Student: What catches my eye at this site is an arginine on one of the target's helices, with a long, flexible side chain ending in a positive charge. The target is an ABM domain-containing protein from Methanomicrobiales, and the binder is a nanobody, numbered sequentially rather than by an antibody scheme.

Target: MPGIPDTPPRTRSPWPGRCSLEILVMPTIAPLAHIVTLTIRVRPAFIDRMRVIAHELLVSSRKEDGCIIYLTAESTETGGLFLITSVWRDQQAYETHRYSPYVRAFESQIAPEVLHGAASSKTWRNLG

Starting nanobody: EVQLVESGGGLVQAGGSLRLSCVASGINISDNLIAWYRQPPGNERDWVATILDDNTKYADSVKGRFTVSRDNAKNTLYLQMNSLEPEDTATYYCWDFYNNIWGQGTLVTVSS

Folding the sequences together gives this model.
């Protein structure tokens, strides 16, 4: 299991892409890691479609070199509420992701479907 | 600091036109998704229009009457509203998706 600052040898990842199980060793994520959460509530009629495009977004995002963690989740309590949690090597890696064509395509699909503007993006300091 | 400031609202007769502006600071509108929303009196905010890159989208209730555009040199988003109806009476907001920033809004009143 990888650790930080003394990272053990890299283990083979069972996940495709660069977002890998290197974090199976419960380790410190790098000090410059850029941590982002995005919550989005969509119209009820869009929920099934959101599940599909959130998965597509996850698959594409995990292929990016700078992606450490990418998770998508749906609330068990509030219908249509989705959470995207991601961890990037640094802020520049996140900005490369944010401005990519496939993320812009995601944004274009979602904007009209966000229920009453209920979306929030937050960044977080890595505390280890 | 990211700020969005809407202007151009006012009182207009049904069938009339208005052009709203949303001036952005702290971000570059050409790189960000910024949307128009409106809140009719006593109601929730509803989506009106979005522009991202070359892609524009409109709510069914405003298609053919409203046009969103931008002037990158002025860092300004516009909403051209034609053939206004009393149902278009609302406070109009621009919204930056990524920063979750709303403007203060501009009131449009359409009288019959």
């Amino acid at each position: 299991m990888p650790g930080i600052p003394d990272t053990p040898p890299r283990t083979r990842s069972p996940w495709p892409g660069r977002c890998s199980l290197e974090i199976l060793v419960m380790p410190t994520i790098a000090p410059l890691a850029h941590i982002v959460t995005l919550t989005i509530r969509v119209r009820p009629a869009f929920i099934d479609r959101m599940r599909v495009i959130a998965h597509e977004l996850l698959v594409s995002s995990r292929k990016e070199d700078g992606c450490i963690i990418y998770l998508t989740a749906e609330s068990t309590e509030t219908g249509g509420l989705f959470l995207i949690t991601s961890v990037w090597r640094d802020q520049q890696a996140y900005e490369t992701h944010r401005y990519s064509p496939y993320v812009r395509a995601f944004e274009s699909q979602i904007a009209p479907e966000v229920l009453h503007g209920a979306a929030s993006s937050k960044t977080w300091r890595n505390l280890g | 600091e990211v700020q969005l400031v809407e202007s151009g609202g006012g009182l207009v007769q049904a069938g009339g036109s208005l052009r709203l502006s949303c001036v952005a600071s702290g971000i570059n509108i050409s790189d960000n998704l910024i949307a128009w929303y409106r809140q009719p009196p006593g109601n929730e905010r509803d989506w009106v229009a979005t522009i991202l890159d070359d892609n524009t989208k409109y709510a069914d209730s405003v298609k053919g009457r409203f046009t969103v555009s931008r002037d990158n040199a002025k860092n300004t988003l516009y909403l051209q509203m034609n053939s206004l109806e009393p149902e278009d009476t609302a406070t109009y907001y621009c919204w930056d998706f990524y920063n979750n920033i709303w403007g203060q809004g501009t009131l449009v009143t359409v009288s019959s």

Tutor: That arginine is the target's R104, in a site made of helices, strands and a loop. Every structure and outcome here is computed, and no binding has been measured. Each step mutates the incumbent, the best nanobody so far, and is judged against it.

Student: Is S30W/D31Q/D53E/F97Y predicted to outperform the starting design?

Tutor: No, it underperforms badly, with no reliable pose. Originally, the binder's S30 grazes target R104, D31 rests on target Y99, D53 forms a salt bridge with R104, and F97 lies against target I110. With four mutations together, we cannot single out a culprit.

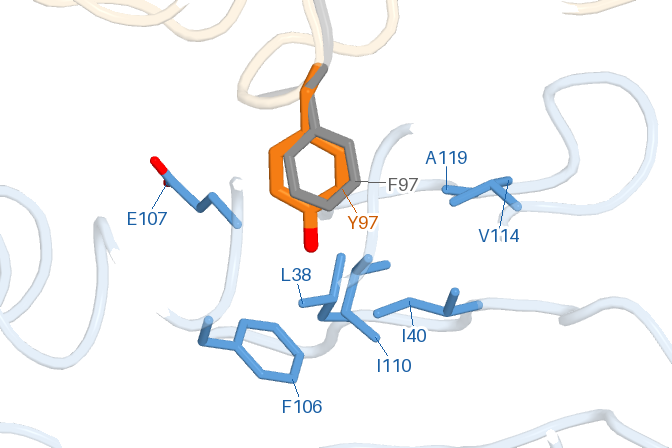
F97Y laid onto the earlier pose near target L38, I40 and I110, with the old side chain gray, the new one orange and target residues blue. Only one of the repeated predictions is pictured each time, with dashes for its possible hydrogen bonds; the description keeps to bonds found in a majority of the models.

Student: With N32Q/L33K/N55L/K57L, should we expect improvement?

Tutor: No, expect a steep decline, again without a trustworthy pose. The binder's N32 normally hydrogen-bonds to target R98, L33 rests on target E107 and A111, and K57 hydrogen-bonds to target S108, while N55 has no lasting contact. Disturbing three contacts at once may be too much.

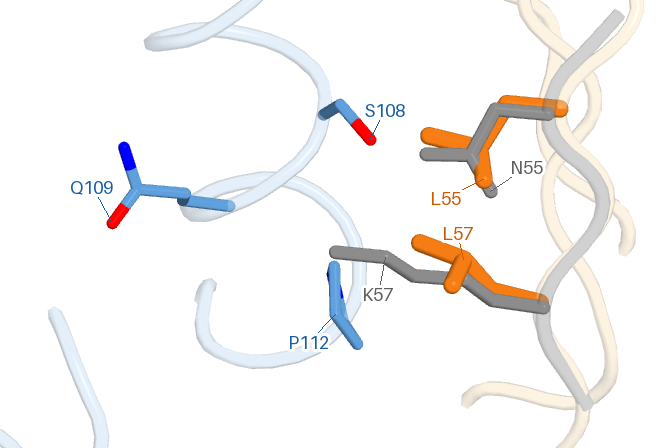
K57L and N55L laid onto the earlier pose, near target S108, Q109 and P112.

Student: What is your verdict on Y98L: help, hindrance or neither?

Tutor: A predicted hindrance. The binder's Y98, in CDR3, lies against target R98 and E107 and hydrogen-bonds to E107. Leucine has neither the flat ring nor the hydroxyl, which may explain the decline, although its own placement is too uncertain to read.

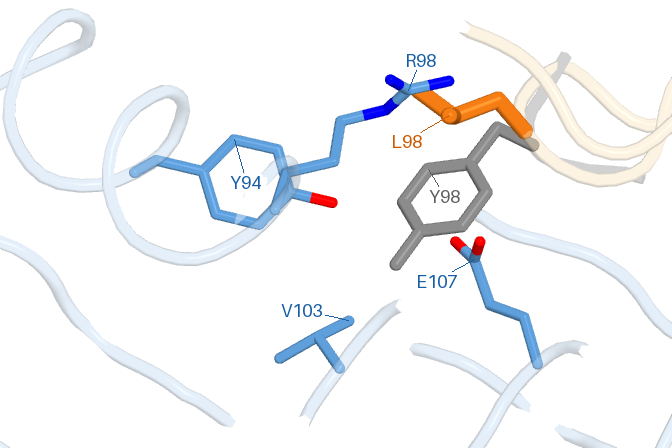
Y98L laid onto the earlier pose, among target Y94, R98, V103 and E107.

Student: Is D31R/N100S an upgrade or a downgrade?

Tutor: A predicted upgrade, and our new incumbent. In CDR1, R31 keeps the contact with target Y99 and adds a hydrogen bond from its backbone to target R104. In CDR3, S100 still touches target S120, but hydrogen-bonds to the backbone of target S121, where asparagine reached that of A119. The shorter side chain may suit this strand, though either mutation could supply the gain.

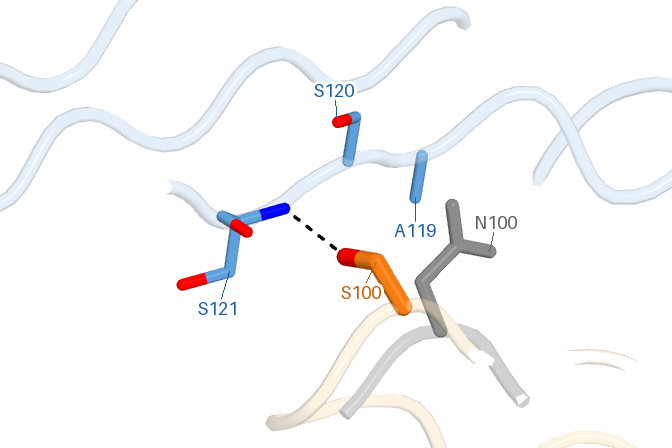
N100S beside target A119, S120 and S121.

Student: Should I prioritize L52I when choosing binders to make?

Tutor: Yes, predicted binding rises, so we carry it forward. Leucine at this CDR2 position touches only target R104, whereas isoleucine reaches R104, E107 and S108. Branching nearer the backbone seems to fit this helix better, even though the binder's L33 loses touch with target A111.

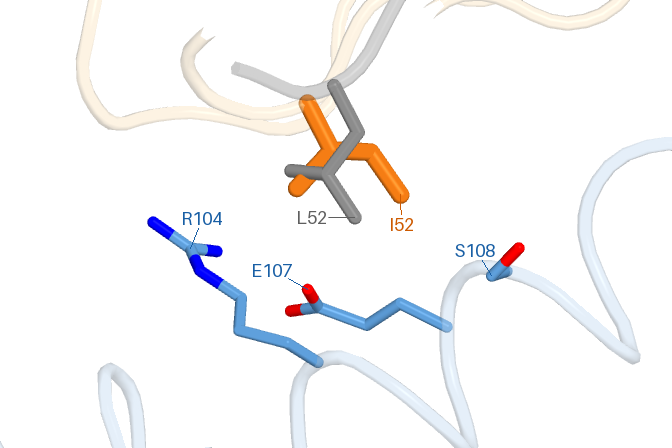
L52I beside target R104, E107 and S108.

Student: Would Y98Q leave binding unaffected?

Tutor: No, predicted binding drops. The binder's Q98 retains the contact with target R98 and the hydrogen bond to target E107, but no longer packs against E107. Binder L33, Y37 and F97 gain contacts, while I52 loses target S108. Since both leucine and glutamine fall short, I infer that tyrosine's ring matters and a hydrogen bond alone is insufficient.

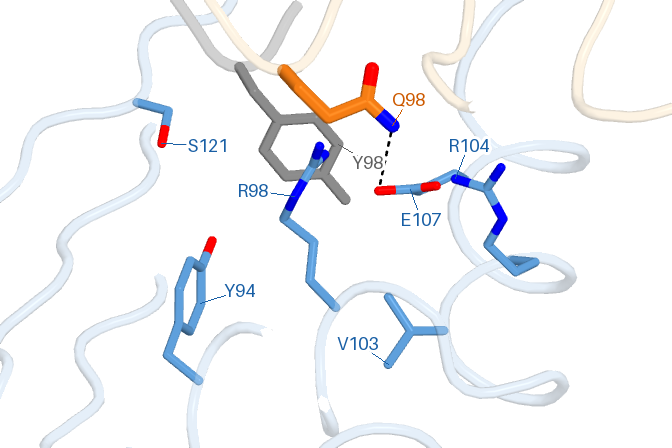
Y98Q with target Y94, R98, V103 and E107.

Student: Does I52K/W95V outperform the incumbent?

Tutor: No, it is predicted to do far worse, with no dependable pose. Lysine replaces the binder's snug I52 with a positive charge near target R104. Valine removes most of the bulk of W95, which rests on target A119 from CDR3. Either change could be harmful.

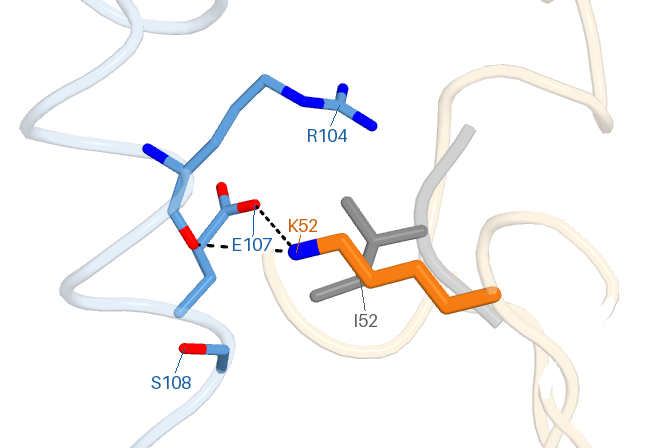
I52K near target R104, E107 and S108.

Student: Should we expect improvement from W95S/S100L?

Tutor: No, expect a large decline, and no credible pose. Both positions face the same target strand. Serine cannot cover target A119 as tryptophan does, and leucine lacks the hydroxyl of the binder's S100, which touches target S120 and bonds to the backbone of S121.

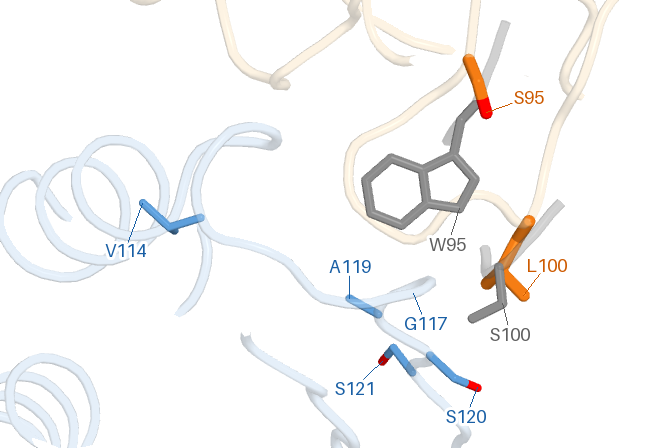
S100L and W95S near target V114, G117, A119, S120 and S121.

Student: And your verdict on W95S alone?

Tutor: A severe hindrance in the prediction, and the pose is again unresolved. Losing this tryptophan is thus enough by itself, which leaves S100L unjudged. Target A119 and nearby G117 offer little side chain, so the binder probably has to supply the bulk. That would fit the variant carrying valine too.

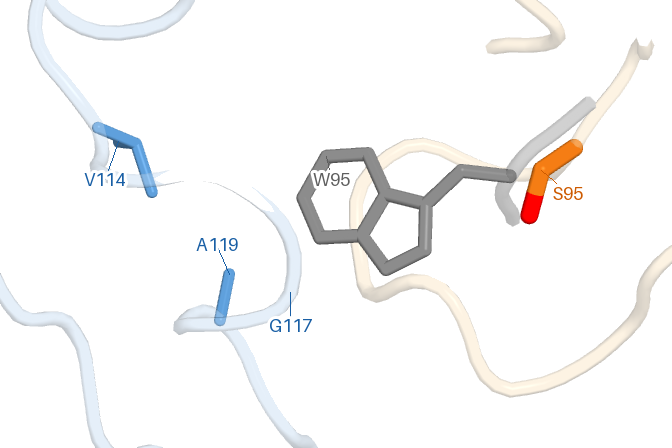
W95S near target V114, G117 and A119.

Student: Is L33V an upgrade or a downgrade?

Tutor: An upgrade, as modelled, and it becomes the incumbent. Valine in CDR1 rests against target E107 just as leucine does, so the contacts do not explain the gain.

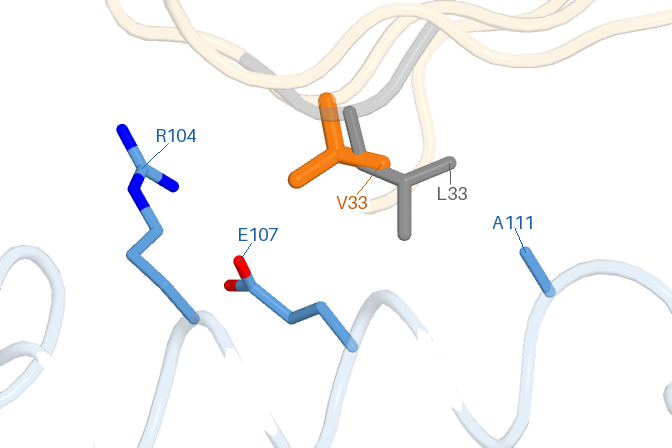
L33V with target R104, E107 and A111.

Student: Should I prioritize D53Y?

Tutor: No, predicted binding falls sharply. The binder's D53, in CDR2, pairs its negative charge with target R104. Tyrosine can lean on that arginine but cannot form the salt bridge, and binder I52 loses its own contact with R104. Binder S100 gains a hydrogen bond to the backbone of target A119, but the charge pair appears to matter more.

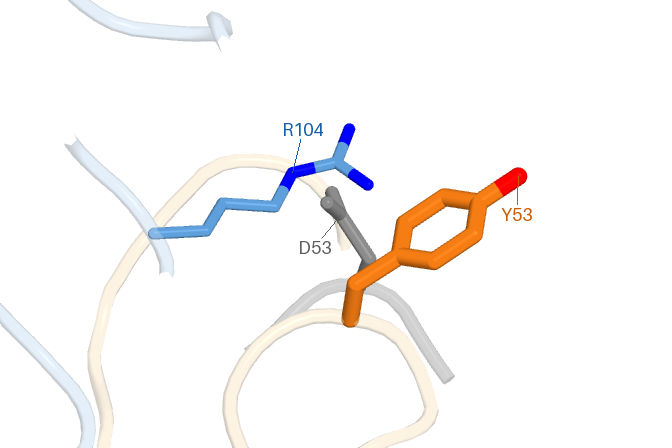
D53Y beside target R104.

Student: Is it true that N55D leaves binding unchanged?

Tutor: No, it is expected to drop. Neither asparagine nor aspartate at this CDR2 position holds a steady contact with the target, so the interface offers no explanation.

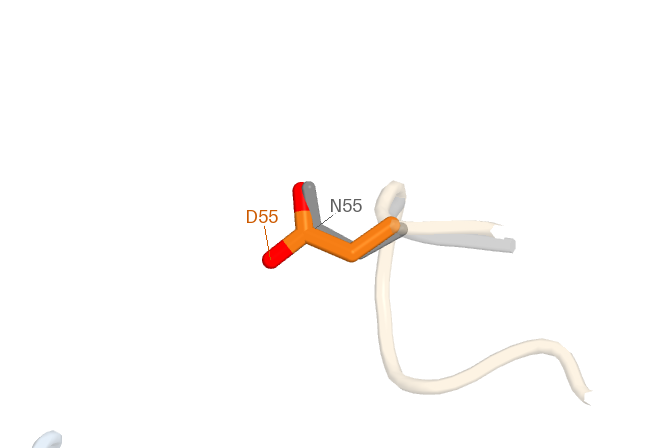
N55D, with no target residue close enough to draw.

Student: Does R31L outperform the incumbent?

Tutor: No, it underperforms by a wide margin in the prediction. Leucine keeps both the packing on target Y99 and the backbone hydrogen bond to target R104, and binder W95 even adds a contact with target G117. Arginine's length or charge may matter, but the contacts do not show why.

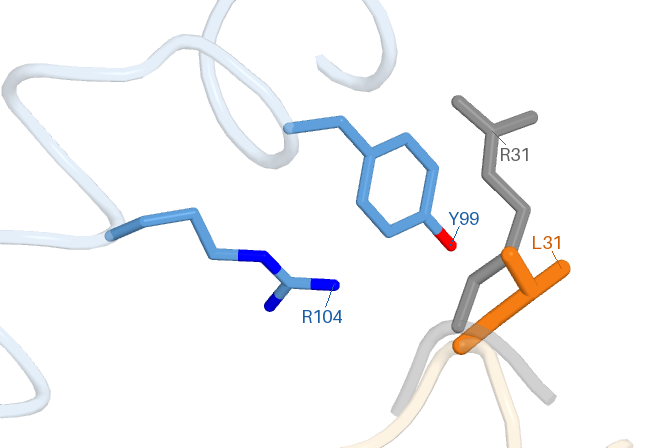
R31L with target Y99 and R104.

Student: If we introduce N32E/V33W/I34L/N55D, should we expect improvement?

Tutor: Yes, improvement is expected, and all four enter the incumbent. The binder's E32 turns a hydrogen bond with target R98 into a salt bridge, and also packs against and hydrogen-bonds to target Y99. Where valine touches only target E107, W33 spreads across E107, I110, A111 and V114, a largely hydrophobic patch suited to a broad ring. Binder L34 has no steady contact, and D55 only brushes target S108.

Elsewhere, binder R31 gains a hydrogen bond to the backbone of target Y99, and K57 settles against target S108 and P112. E32 and W33 look like the contributors, but neither is isolated. Notice that N55D comes along despite scoring as a setback by itself.

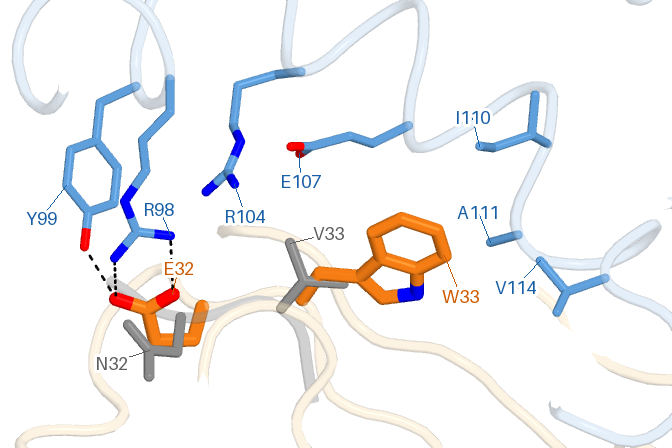
V33W and N32E with target R98, Y99, E107, I110, A111 and V114.

Student: What is your verdict on going back with I52L?

Tutor: A major predicted hindrance. Isoleucine now lies against target R104 and E107, while leucine touches E107 and S108 and lets go of R104. The binder's R31 and E32 also lose hydrogen bonds to target Y99, and W33 loses target V114. The branching at position 52 seems to influence how CDR1 sits, and isoleucine comes out ahead in both backgrounds.

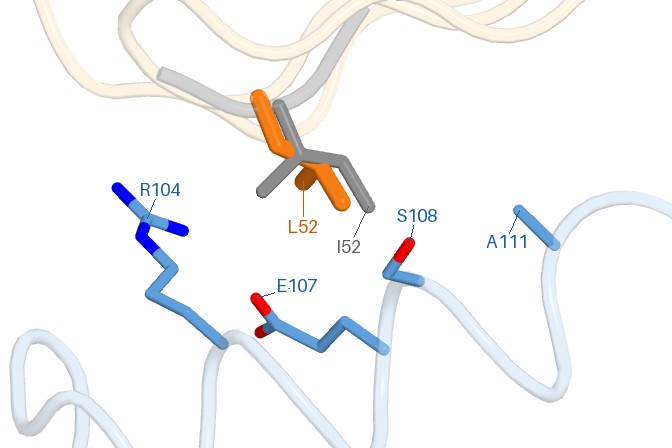
I52L with target R104, E107, S108 and A111.

Student: Is R31L/I52T/D53H/S100T an upgrade or a downgrade?

Tutor: A large predicted downgrade. The binder's L31 still touches target Y99, but the hydrogen bonds to Y99 and target R104 disappear, as does the one from binder E32 to Y99. The smaller T52 only skims target E107 and S108, and H53 rests on R104 without the salt bridge. T100 keeps the bond to the backbone of target S121 and adds contact with S120. The losses around R104 and Y99 are likely causes, though we cannot apportion them.

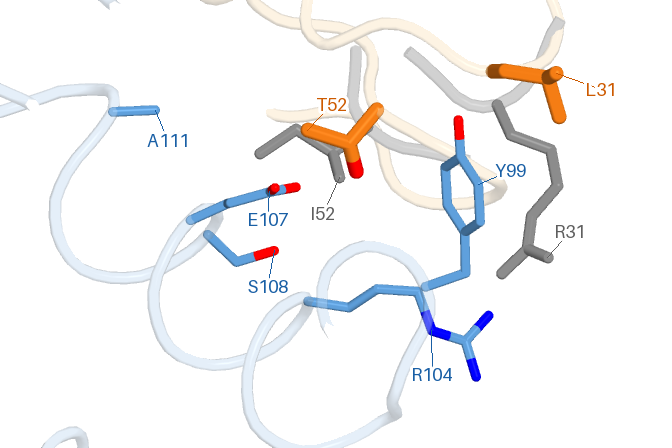
R31L and I52T with target Y99, R104, E107, S108 and A111.

Student: Should I prioritize T50S?

Tutor: No particular reason; predicted binding is about the same, so the incumbent stays. The binder's T50, in CDR2, sits against target A111, and serine hardly reaches it. That extra methyl group apparently contributes little.

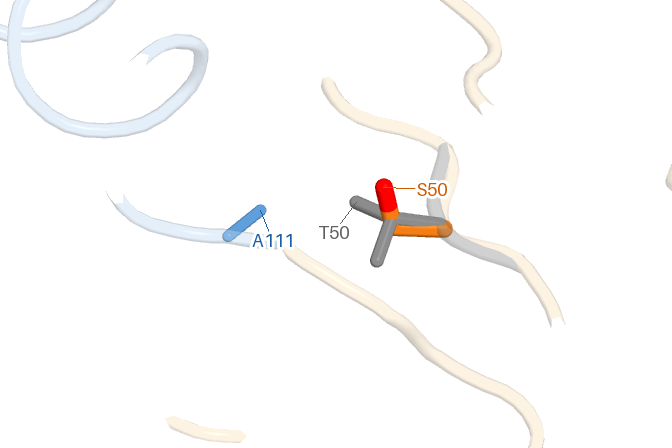
T50S beside target A111.

Student: Which design is best overall?

Tutor: The one carrying D31R/N32E/L33W/I34L/L52I/N55D/N100S. It is predicted to bind far better than the starting nanobody, with a confidently modelled interface.

Final nanobody: EVQLVESGGGLVQAGGSLRLSCVASGINISREWLAWYRQPPGNERDWVATIIDDDTKYADSVKGRFTVSRDNAKNTLYLQMNSLEPEDTATYYCWDFYNSIWGQGTLVTVSS

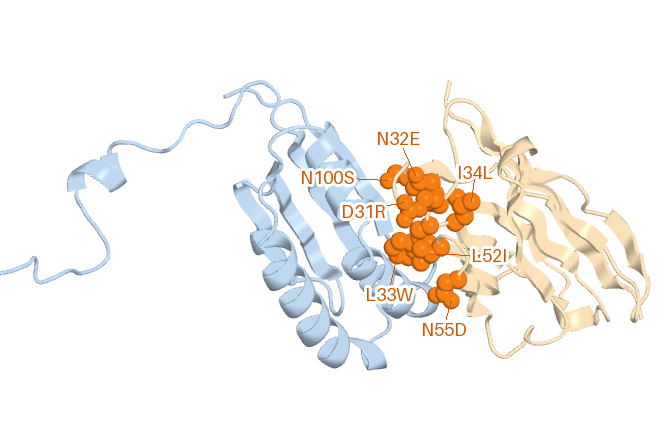
The final complex, with the target pale blue, the binder pale orange and side chains that differ from the start as orange spheres.

Student: So what does this target want from a binder?

Tutor: Along the target's helices, the predictions favor aspartate at binder position 53 to pair with R104, isoleucine at 52 against R104 and E107, and tyrosine at 98 against R98 and E107. They prefer arginine to leucine at 31, by target Y99, despite the like charge of R104 nearby. Glutamate at 32 for target R98 and tryptophan at 33 for the hydrophobic patch are favored as part of a group.

On the strands, they favor tryptophan at binder position 95 over target A119. The best design also sets its F97 against target L38, I40, A119 and S120, and its S100 by the backbone of target S121, though neither is varied alone. Its framework residues Y37, E44, R45, W47 and W102 meet target P112, H116 and G117, and are untested.

Binder position 50 accepts threonine or serine. The predictions argue against shrinking W95, removing the ring of Y98, giving up the charge of D53, putting leucine at 31 or 52, or introducing N55D on its own.